The target was a TNase-like domain-containing protein from Alphaproteobacteria, and the sequence used may represent only one domain of it.

Target sequence: MPAIAAKPRCSAIDGDTLRCGRERIRLIGIDAPEMPGHCRPGRLCAVGDPFASRDSLANALFAPIVIERVGRDRYGRTLAFVSAGGEDLSCVQLRRGQARYRPDWDVGNRVGRCQGR

The binding site spanned several strands and neighbouring loops, where hydrophobic side chains lay among arginines and acidic residues. The binder was a helical miniprotein of 70 residues.

Starting binder sequence: DPDDEMDRLLREVKRFQRRMRRKLRRAKRAGDRRAMRRVLREARRFRRGNPLTGALRRLEREIEREIAAA

Here is the predicted structure of the unmutated complex.
Amino acid sequence: MPAIAAKPRCSAIDGDTLRCGRERIRLIGIDAPEMPGHCRPGRLCAVGDPFASRDSLANALFAPIVIERVGRDRYGRTLAFVSAGGEDLSCVQLRRGQARYRPDWDVGNRVGRCQGR
Amino acid sequence: DPDDEMDRLLREVKRFQRRMRRKLRRAKRAGDRRAMRRVLREARRFRRGNPLTGALRRLEREIEREIAAA
Repeated sequence: MPAIAAKPRCSAIDGDTLRCGRERIRLIGIDAPEMPGHCRPGRLCAVGDPFASRDSLANALFAPIVIERVGRDRYGRTLAFVSAGGEDLSCVQLRRGQARYRPDWDVGNRVGRCQGR
Repeated sequence: DPDDEMDRLLREVKRFQRRMRRKLRRAKRAGDRRAMRRVLREARRFRRGNPLTGALRRLEREIEREIAAA
């Protein structure tokens, strides 16, 4: 018996999105800087270094991942809360200054509980 | 735009959750179990038409727990 089912490997696409196998997972409650060419005109995109933000998320993936899926959008993304080593990854990105908190996206105020600085 | 759709979906669900929690608190304070069950029915109806089913199922379970504890 696998002690814990082999989890799909996950990688960071950018500072708020993971790819786990064929699934794209969008972290709830935060908005990270967009990669070059991905901030559409008229959208208020988070300021900051998108490569640093992505690297920060990637570094957090060295611990066991738990995905709590909230739903899927029509673009095929899974909207989810994700933790690694027991720590919510949206909270990690906020603590490290690598994403902007979006309270209107934080269903259940779970990410807001780690916001306080 | 995917993030614009996400914004609309999440804002709508968050507003709905706040509204249901307010109604539930009011009903619980009044000891009105019929009103609490009406809140549950409203939440179930909303979930049927919304793609954020995981978040909405969690809200329903929250309401169910409050009804059981009342």

Its first helix ran past target Tyr75, Leu79 and Trp105, while the start of its third helix met the strand carrying target Val70. All structures and binding outcomes described here were computed predictions, and none was measured. Each round made replacements in the parent, meaning the best binder up to that point, and was judged against it.

## Round 1: Positions 10 and 54

The replacements were Leu10 to Trp and Gly54 to Val. Leu10, in the first helix, had rested against target Ile28 and Trp105, while Gly54, in the third, shared a backbone hydrogen bond with target Val70. Predicted affinity decreased sharply, and the parent was kept. No reliable bound arrangement emerged. Either larger side chain may have crowded the interface.

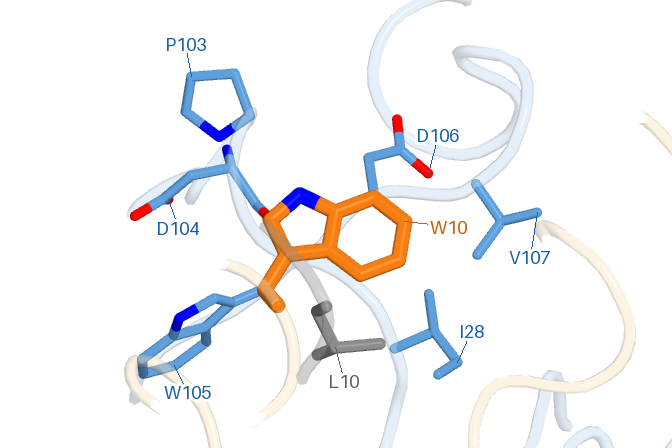
Leu10 to Trp near target Ile28 and Trp105, with the old side chain gray, the new one orange and target residues blue. In every panel, a dashed line is a polar contact in that particular model; only those that persist from model to model count as bonds in the text.

## Round 2: Positions 5, 7 and 17

The first helix received Glu5 to Asp, Asp7 to Glu and Gln17 to Glu. Glu5 had formed a salt bridge with target Arg74, Asp7 had engaged target Arg102 and Trp105, and Gln17 had grazed target Val107 and Gly108. Predicted affinity increased, and this variant became the parent. Asp5 and Glu7 retained those partners, while Glu17 settled against Val107 and hydrogen-bonded to the Gly108 backbone. Binder Leu10 also reached target Leu79. Closer seating may explain the gain, though no single replacement could be credited.

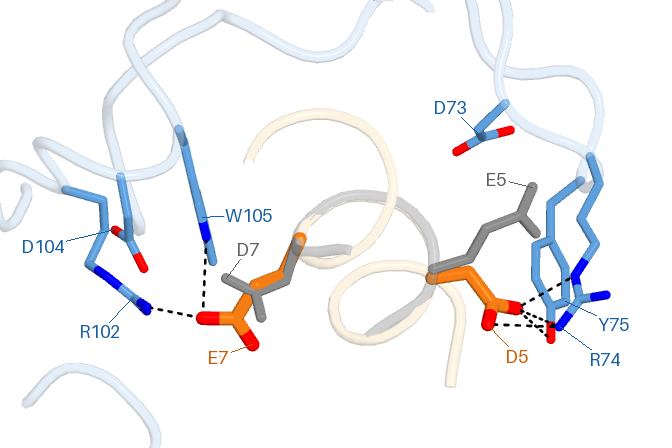
Glu5 to Asp and Asp7 to Glu, with target Arg74, Tyr75, Arg102 and Trp105.

## Round 3: Positions 11, 52 and 58

This round combined Arg11 to Leu, Leu52 to Phe and Arg58 to Gln. The arginines had paired with target Asp104 and Glu68 respectively, and the loop residue Leu52 lay against target Val70 and Gly71. A large decrease in predicted affinity left the parent in place. Phe52 additionally reached target Leu79, but the salt bridges disappeared. Losing the pairing with Asp104 may have contributed.

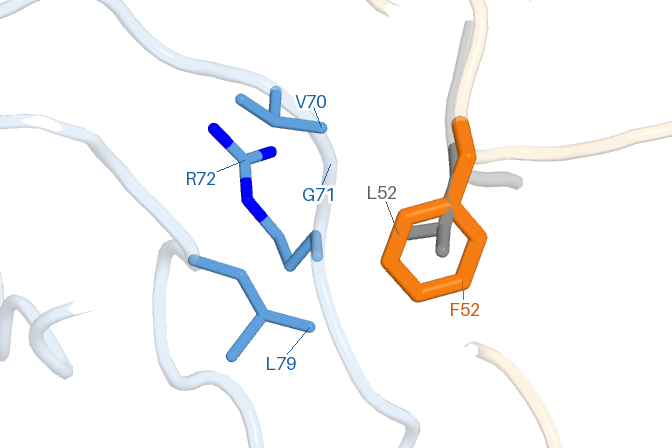
Leu52 to Phe beside target Val70, Gly71 and Leu79.

## Round 4: Positions 1 and 3

Asp1 to Trp and Asp3 to Trp altered the binder's amino terminus. Asp1 had made only glancing contacts, whereas Asp3 formed salt bridges with target Arg26, Arg43 and Arg77. The variant was dropped after predicted affinity decreased steeply. Trp1 leaned on Arg77, but Trp3 found no stable partner. This arginine-rich patch probably suited a small acid better than a bulky ring.

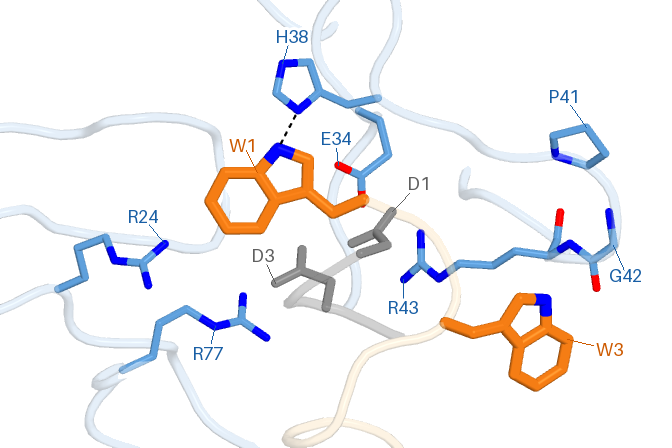
Asp1 to Trp and Asp3 to Trp near target Arg43 and Arg77, with the old binder superimposed on the new pose.

## Round 5: Position 17

Glu17 to Arg reversed the charge of a residue that had contacted target Val107 and the Gly108 backbone. Predicted affinity was essentially unchanged, and Glu17 stayed. Arg17 only brushed those residues, suggesting that the glutamate's hydrogen bond was dispensable.

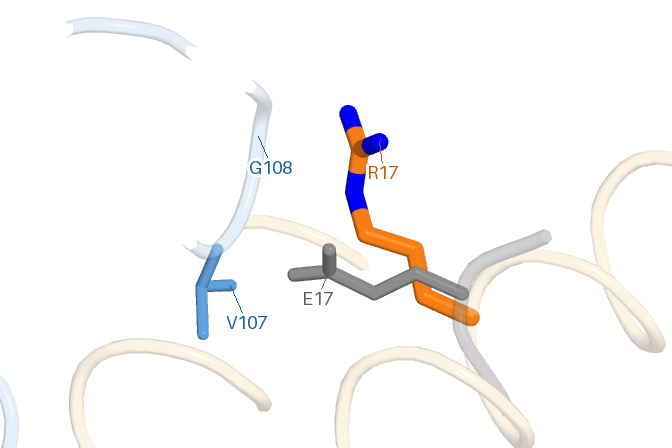
Glu17 to Arg beside target Val107 and Gly108.

## Round 6: Position 6

The sole replacement was Met6 to Ile, at a first-helix position lying against target Arg26, Leu79 and Trp105. Predicted affinity decreased greatly, so methionine was retained. Ile6 lost Trp105 and met target Asp73 and Arg77, while binder Asp3 lost its salt bridges to target Arg26 and Arg43. Isoleucine branches close to the backbone, and that bulk may have displaced the helix.

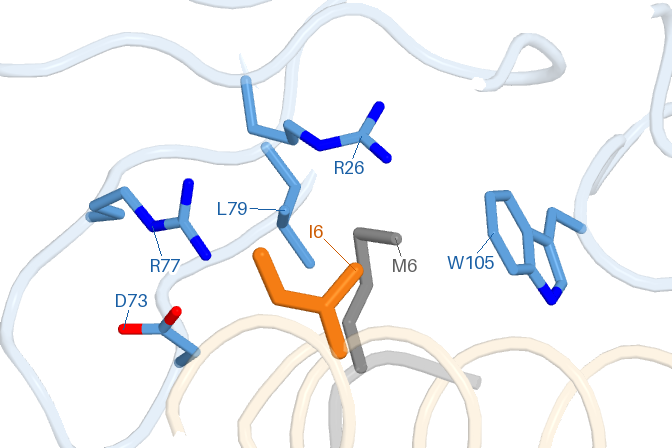
Met6 to Ile among target Arg26, Asp73, Arg77, Leu79 and Trp105.

## Round 7: Positions 11, 17 and 52

Arg11 to Asn, Glu17 to Tyr and Leu52 to Val changed residues that had contacted target Asp104, Val107 and Val70, respectively. Predicted affinity decreased sharply, and the parent stood. The binder could not be placed with confidence, so no contacts were available to explain the loss.

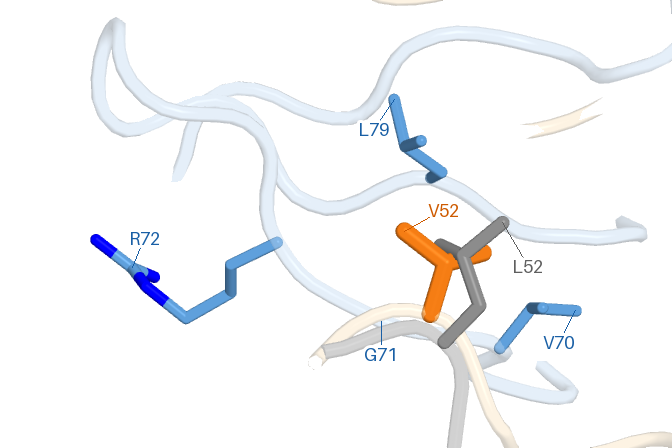
Leu52 to Val near target Val70, Gly71 and Leu79.

## Round 8: Positions 5 and 14

Asp5 to Met was paired with Lys14 to Arg. Asp5 had formed a salt bridge with target Arg74, and Lys14 had lain along the target loop from Pro103 to Asp106, hydrogen-bonding to its backbone. The decrease in predicted affinity was large, and neither replacement was kept. No dependable complex was obtained. Removing the acid beside Arg74 was one plausible cause.

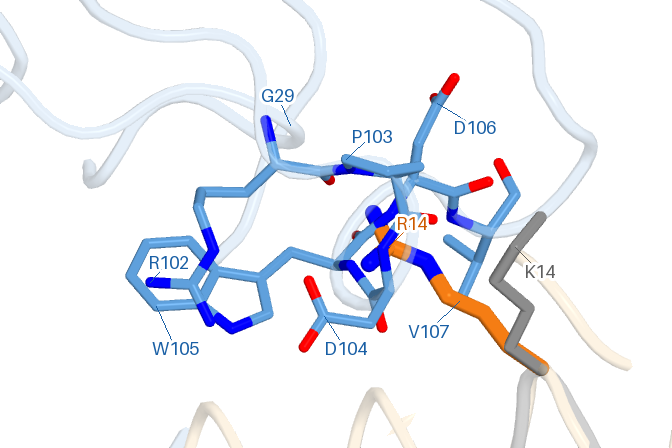
Lys14 to Arg near target Pro103, Asp104 and Asp106, with the variant superimposed on the parent's pose.

## Round 9: Position 58

Arg58 to Ile replaced a third-helix residue that paired with target Glu68 but also sat near the positive charge of target Arg110. Predicted affinity increased, making this the new parent. Ile58 made only light contact with target Glu68, Val70, Phe81 and Arg110. Relief of charge repulsion, beside a partly hydrophobic surface, may have outweighed the lost salt bridge.

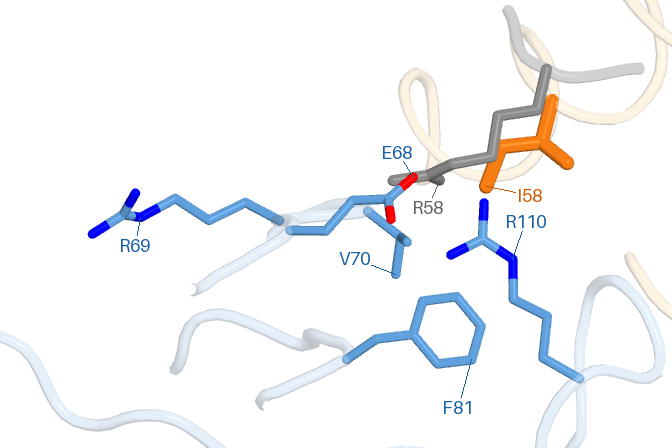
Arg58 to Ile among target Glu68, Val70, Phe81 and Arg110.

## Round 10: Positions 17, 53 and 54

Aromatic residues entered through Glu17 to Trp, Thr53 to Trp and Gly54 to Tyr. Glu17 had engaged target Val107 and Gly108, Thr53 had skimmed target Val70, and Gly54 had bonded to the Val70 backbone. Predicted affinity decreased steeply, and all were discarded. The tryptophans made little contact, and Tyr54 lay against Val70 without the backbone hydrogen bond. Its ring may have held the chains apart.

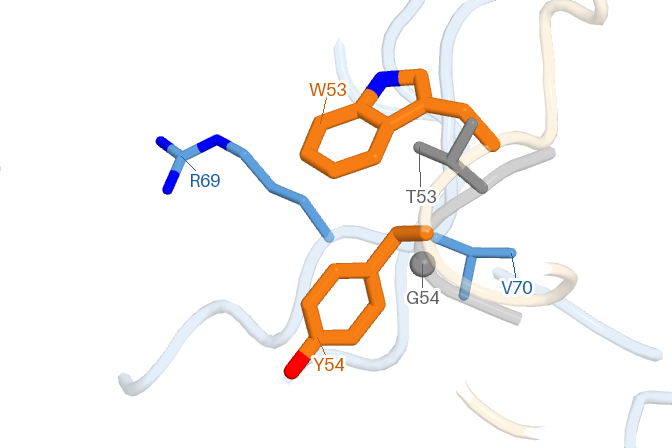
Gly54 to Tyr and Thr53 to Trp beside target Arg69 and Val70.

## Round 11: Positions 6, 10 and 14

Met6 to Glu, Leu10 to Ile and Lys14 to Leu ran along one face of the first helix. Met6 and Leu10 had shared target Leu79 and Trp105, while Lys14 hydrogen-bonded to target Asp106 and Asn109. The parent remained, as predicted affinity decreased greatly. Without a credible bound structure, the cause was uncertain: charge on a hydrophobic patch, altered branching or lost hydrogen bonds could each have contributed.

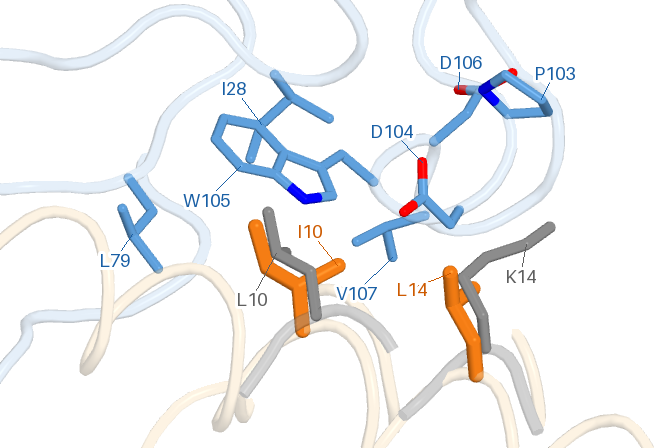
Lys14 to Leu and Leu10 to Ile near target Leu79, Trp105 and Asp106.

## Round 12: Positions 3, 7 and 14

The replacements were Asp3 to Leu, Glu7 to Asn and Lys14 to Arg. Asp3 had paired with the target's arginine patch, Glu7 with target Arg102, and Lys14 with the target Asp106 backbone. Predicted affinity decreased, and the variant was set aside. Arg14 preserved the loop hydrogen bonds and Asn7 still engaged target Trp105, so the salt bridges lost at positions 3 and 7 seemed the likelier cause.

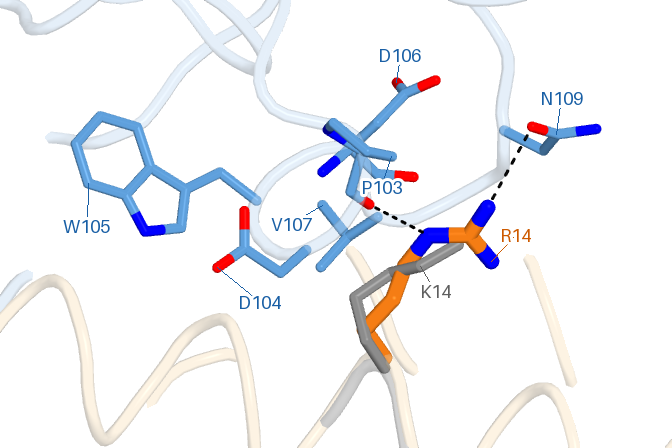
Lys14 to Arg beside target Pro103, Asp106 and Asn109.

## Round 13: Positions 1, 2 and 10

Asp1 to Gln, Pro2 to Leu and Leu10 to Met were made together. Asp1 had paired with target Arg43, Pro2 had rested on target Tyr75, and Leu10 had touched target Leu79, Trp105 and Val107. A decrease in predicted affinity meant the parent was retained. The new residues missed Arg43, Tyr75 and Val107, suggesting a looser fit at several points.

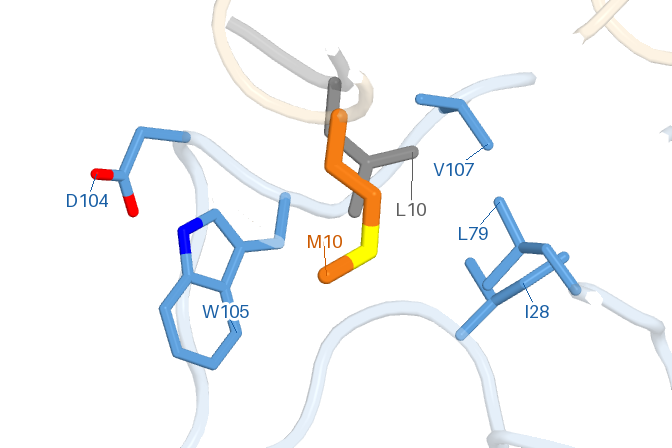
Leu10 to Met among target Leu79, Trp105 and Val107.

## Round 14: Positions 3, 8 and 11

This variant carried Asp3 to Leu, Arg8 to Tyr and Arg11 to Met. Asp3 had engaged the target's arginine patch, Arg8 had sat near the like-charged target Arg74, and Arg11 had paired with target Asp104. Predicted affinity decreased sharply, and nothing was carried forward. The binder's placement was unresolved, but lost salt bridges may have outweighed any relief of repulsion.

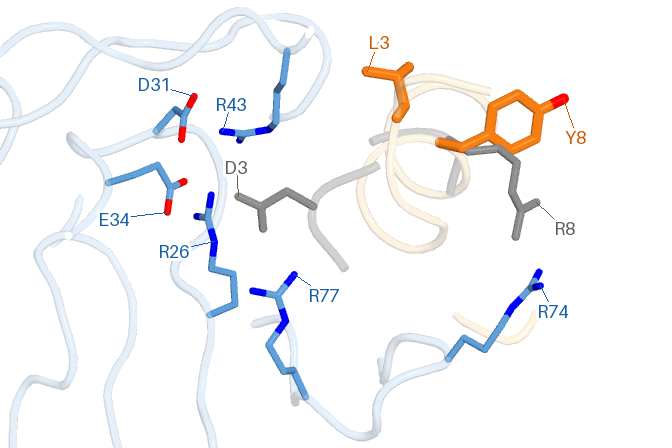
Asp3 to Leu and Arg8 to Tyr near target Arg26, Arg43, Arg74 and Arg77, with the variant superimposed on the parent's pose.

## Round 15: Positions 6 and 53

Met6 to Ala accompanied Thr53 to Glu. Met6 had contacted target Arg26, Leu79 and Trp105, while Thr53 scarcely reached target Val70. With an increase in predicted affinity, this design became the parent. Ala6 sat against target Asp73 and Leu79, and Glu53 remained peripheral. Binder Pro51 gained a backbone hydrogen bond with target Arg72, and binder Leu52 reached Leu79, although binder Glu7 lost its salt bridge to target Arg102. The small, helix-favoring alanine may have let the binder reseat, but its effect was not isolated.

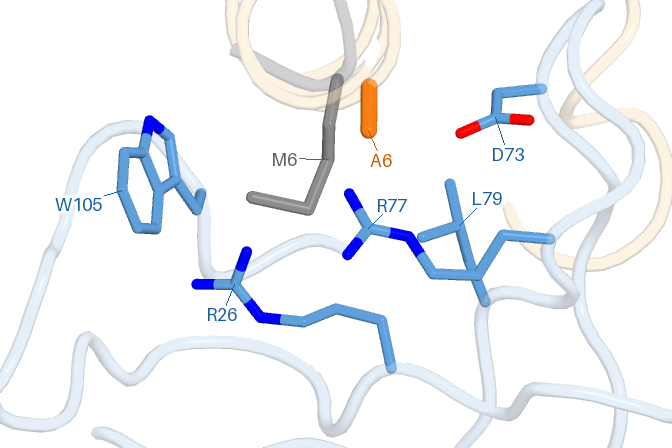
Met6 to Ala among target Arg26, Asp73, Leu79 and Trp105.

## Round 16: Positions 21 and 58

Arg21 to Leu and Ile58 to Leu altered residues in light contact with the target, the former at Gly108 and Asn109, the latter around Val70 and Phe81. Predicted affinity held about level, and the parent was kept. Leu21 had no persistent partner, and Leu58 behaved much like isoleucine, suggesting some tolerance at these edges.

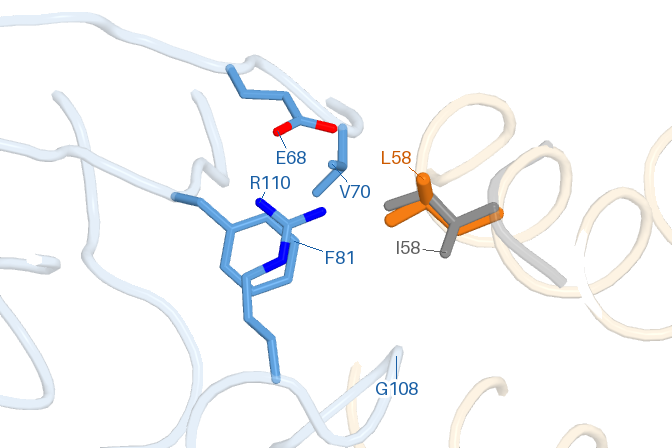
Ile58 to Leu near target Glu68, Val70, Phe81 and Arg110.

## Round 17: Position 10

Leu10 to Ala shortened a side chain that had touched target Leu79, Trp105 and Val107. Predicted affinity decreased greatly, and leucine stayed. Ala10 reached only Trp105, and binder Ala6 lost contact with target Asp73. A methyl group was probably too small to fill this hydrophobic patch.

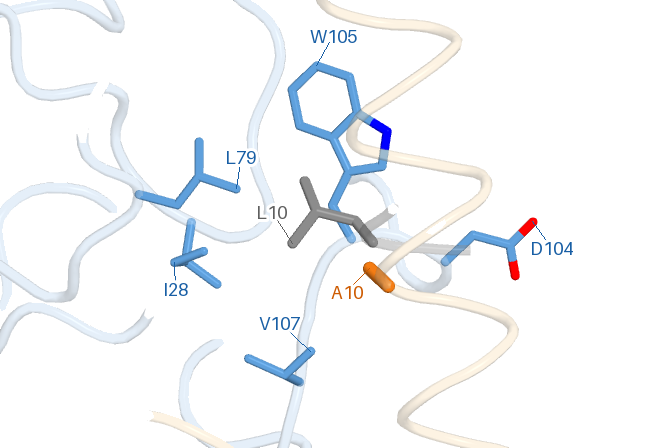
Leu10 to Ala among target Leu79, Trp105 and Val107.

## The resulting design and the target's preferences

The best design came from round 15, with a large increase in predicted affinity over the start and a confidently modelled interface. It carried Glu5 to Asp, Met6 to Ala, Asp7 to Glu, Gln17 to Glu, Thr53 to Glu and Arg58 to Ile.

Final binder sequence: DPDDDAERLLREVKRFERRMRRKLRRAKRAGDRRAMRRVLREARRFRRGNPLEGALRILEREIEREIAAA

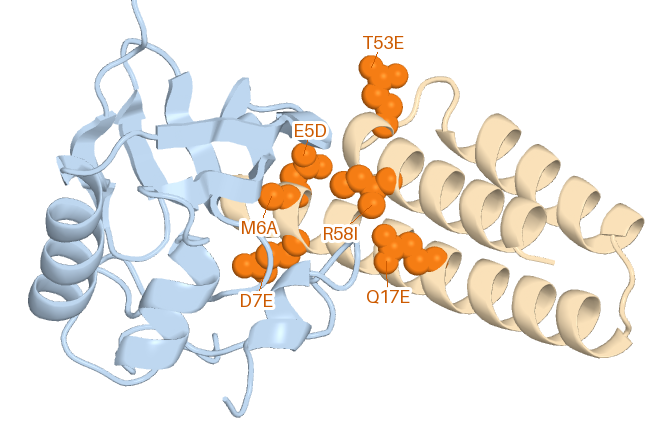
The final complex, with the target pale blue, the binder pale orange and side chains that differ from the start as orange spheres.

The predictions favored a first helix anchored by Leu10 against target Leu79, Trp105 and Val107, with an unbranched, nonpolar residue such as alanine at position 6. Around this core, they favored acids at binder positions 1, 3, 5 and 7 facing target arginines, Arg11 beside target Asp104, and a hydrogen-bond donor such as Lys14 at target Asp106 and Asn109. These polar preferences rested on combined replacements and were less certain.

Along the target strand from Val70 to Arg72, the favored design made backbone hydrogen bonds through binder Pro51, Gly54 and Ala55, with Leu52 packed alongside. Binder position 58 favored an aliphatic residue over arginine, while position 17 accepted either charge. The predictions argued most directly against alanine at position 10 and isoleucine at position 6, and more tentatively against bulk at position 54 or hydrophobic replacements for the amino-terminal acids.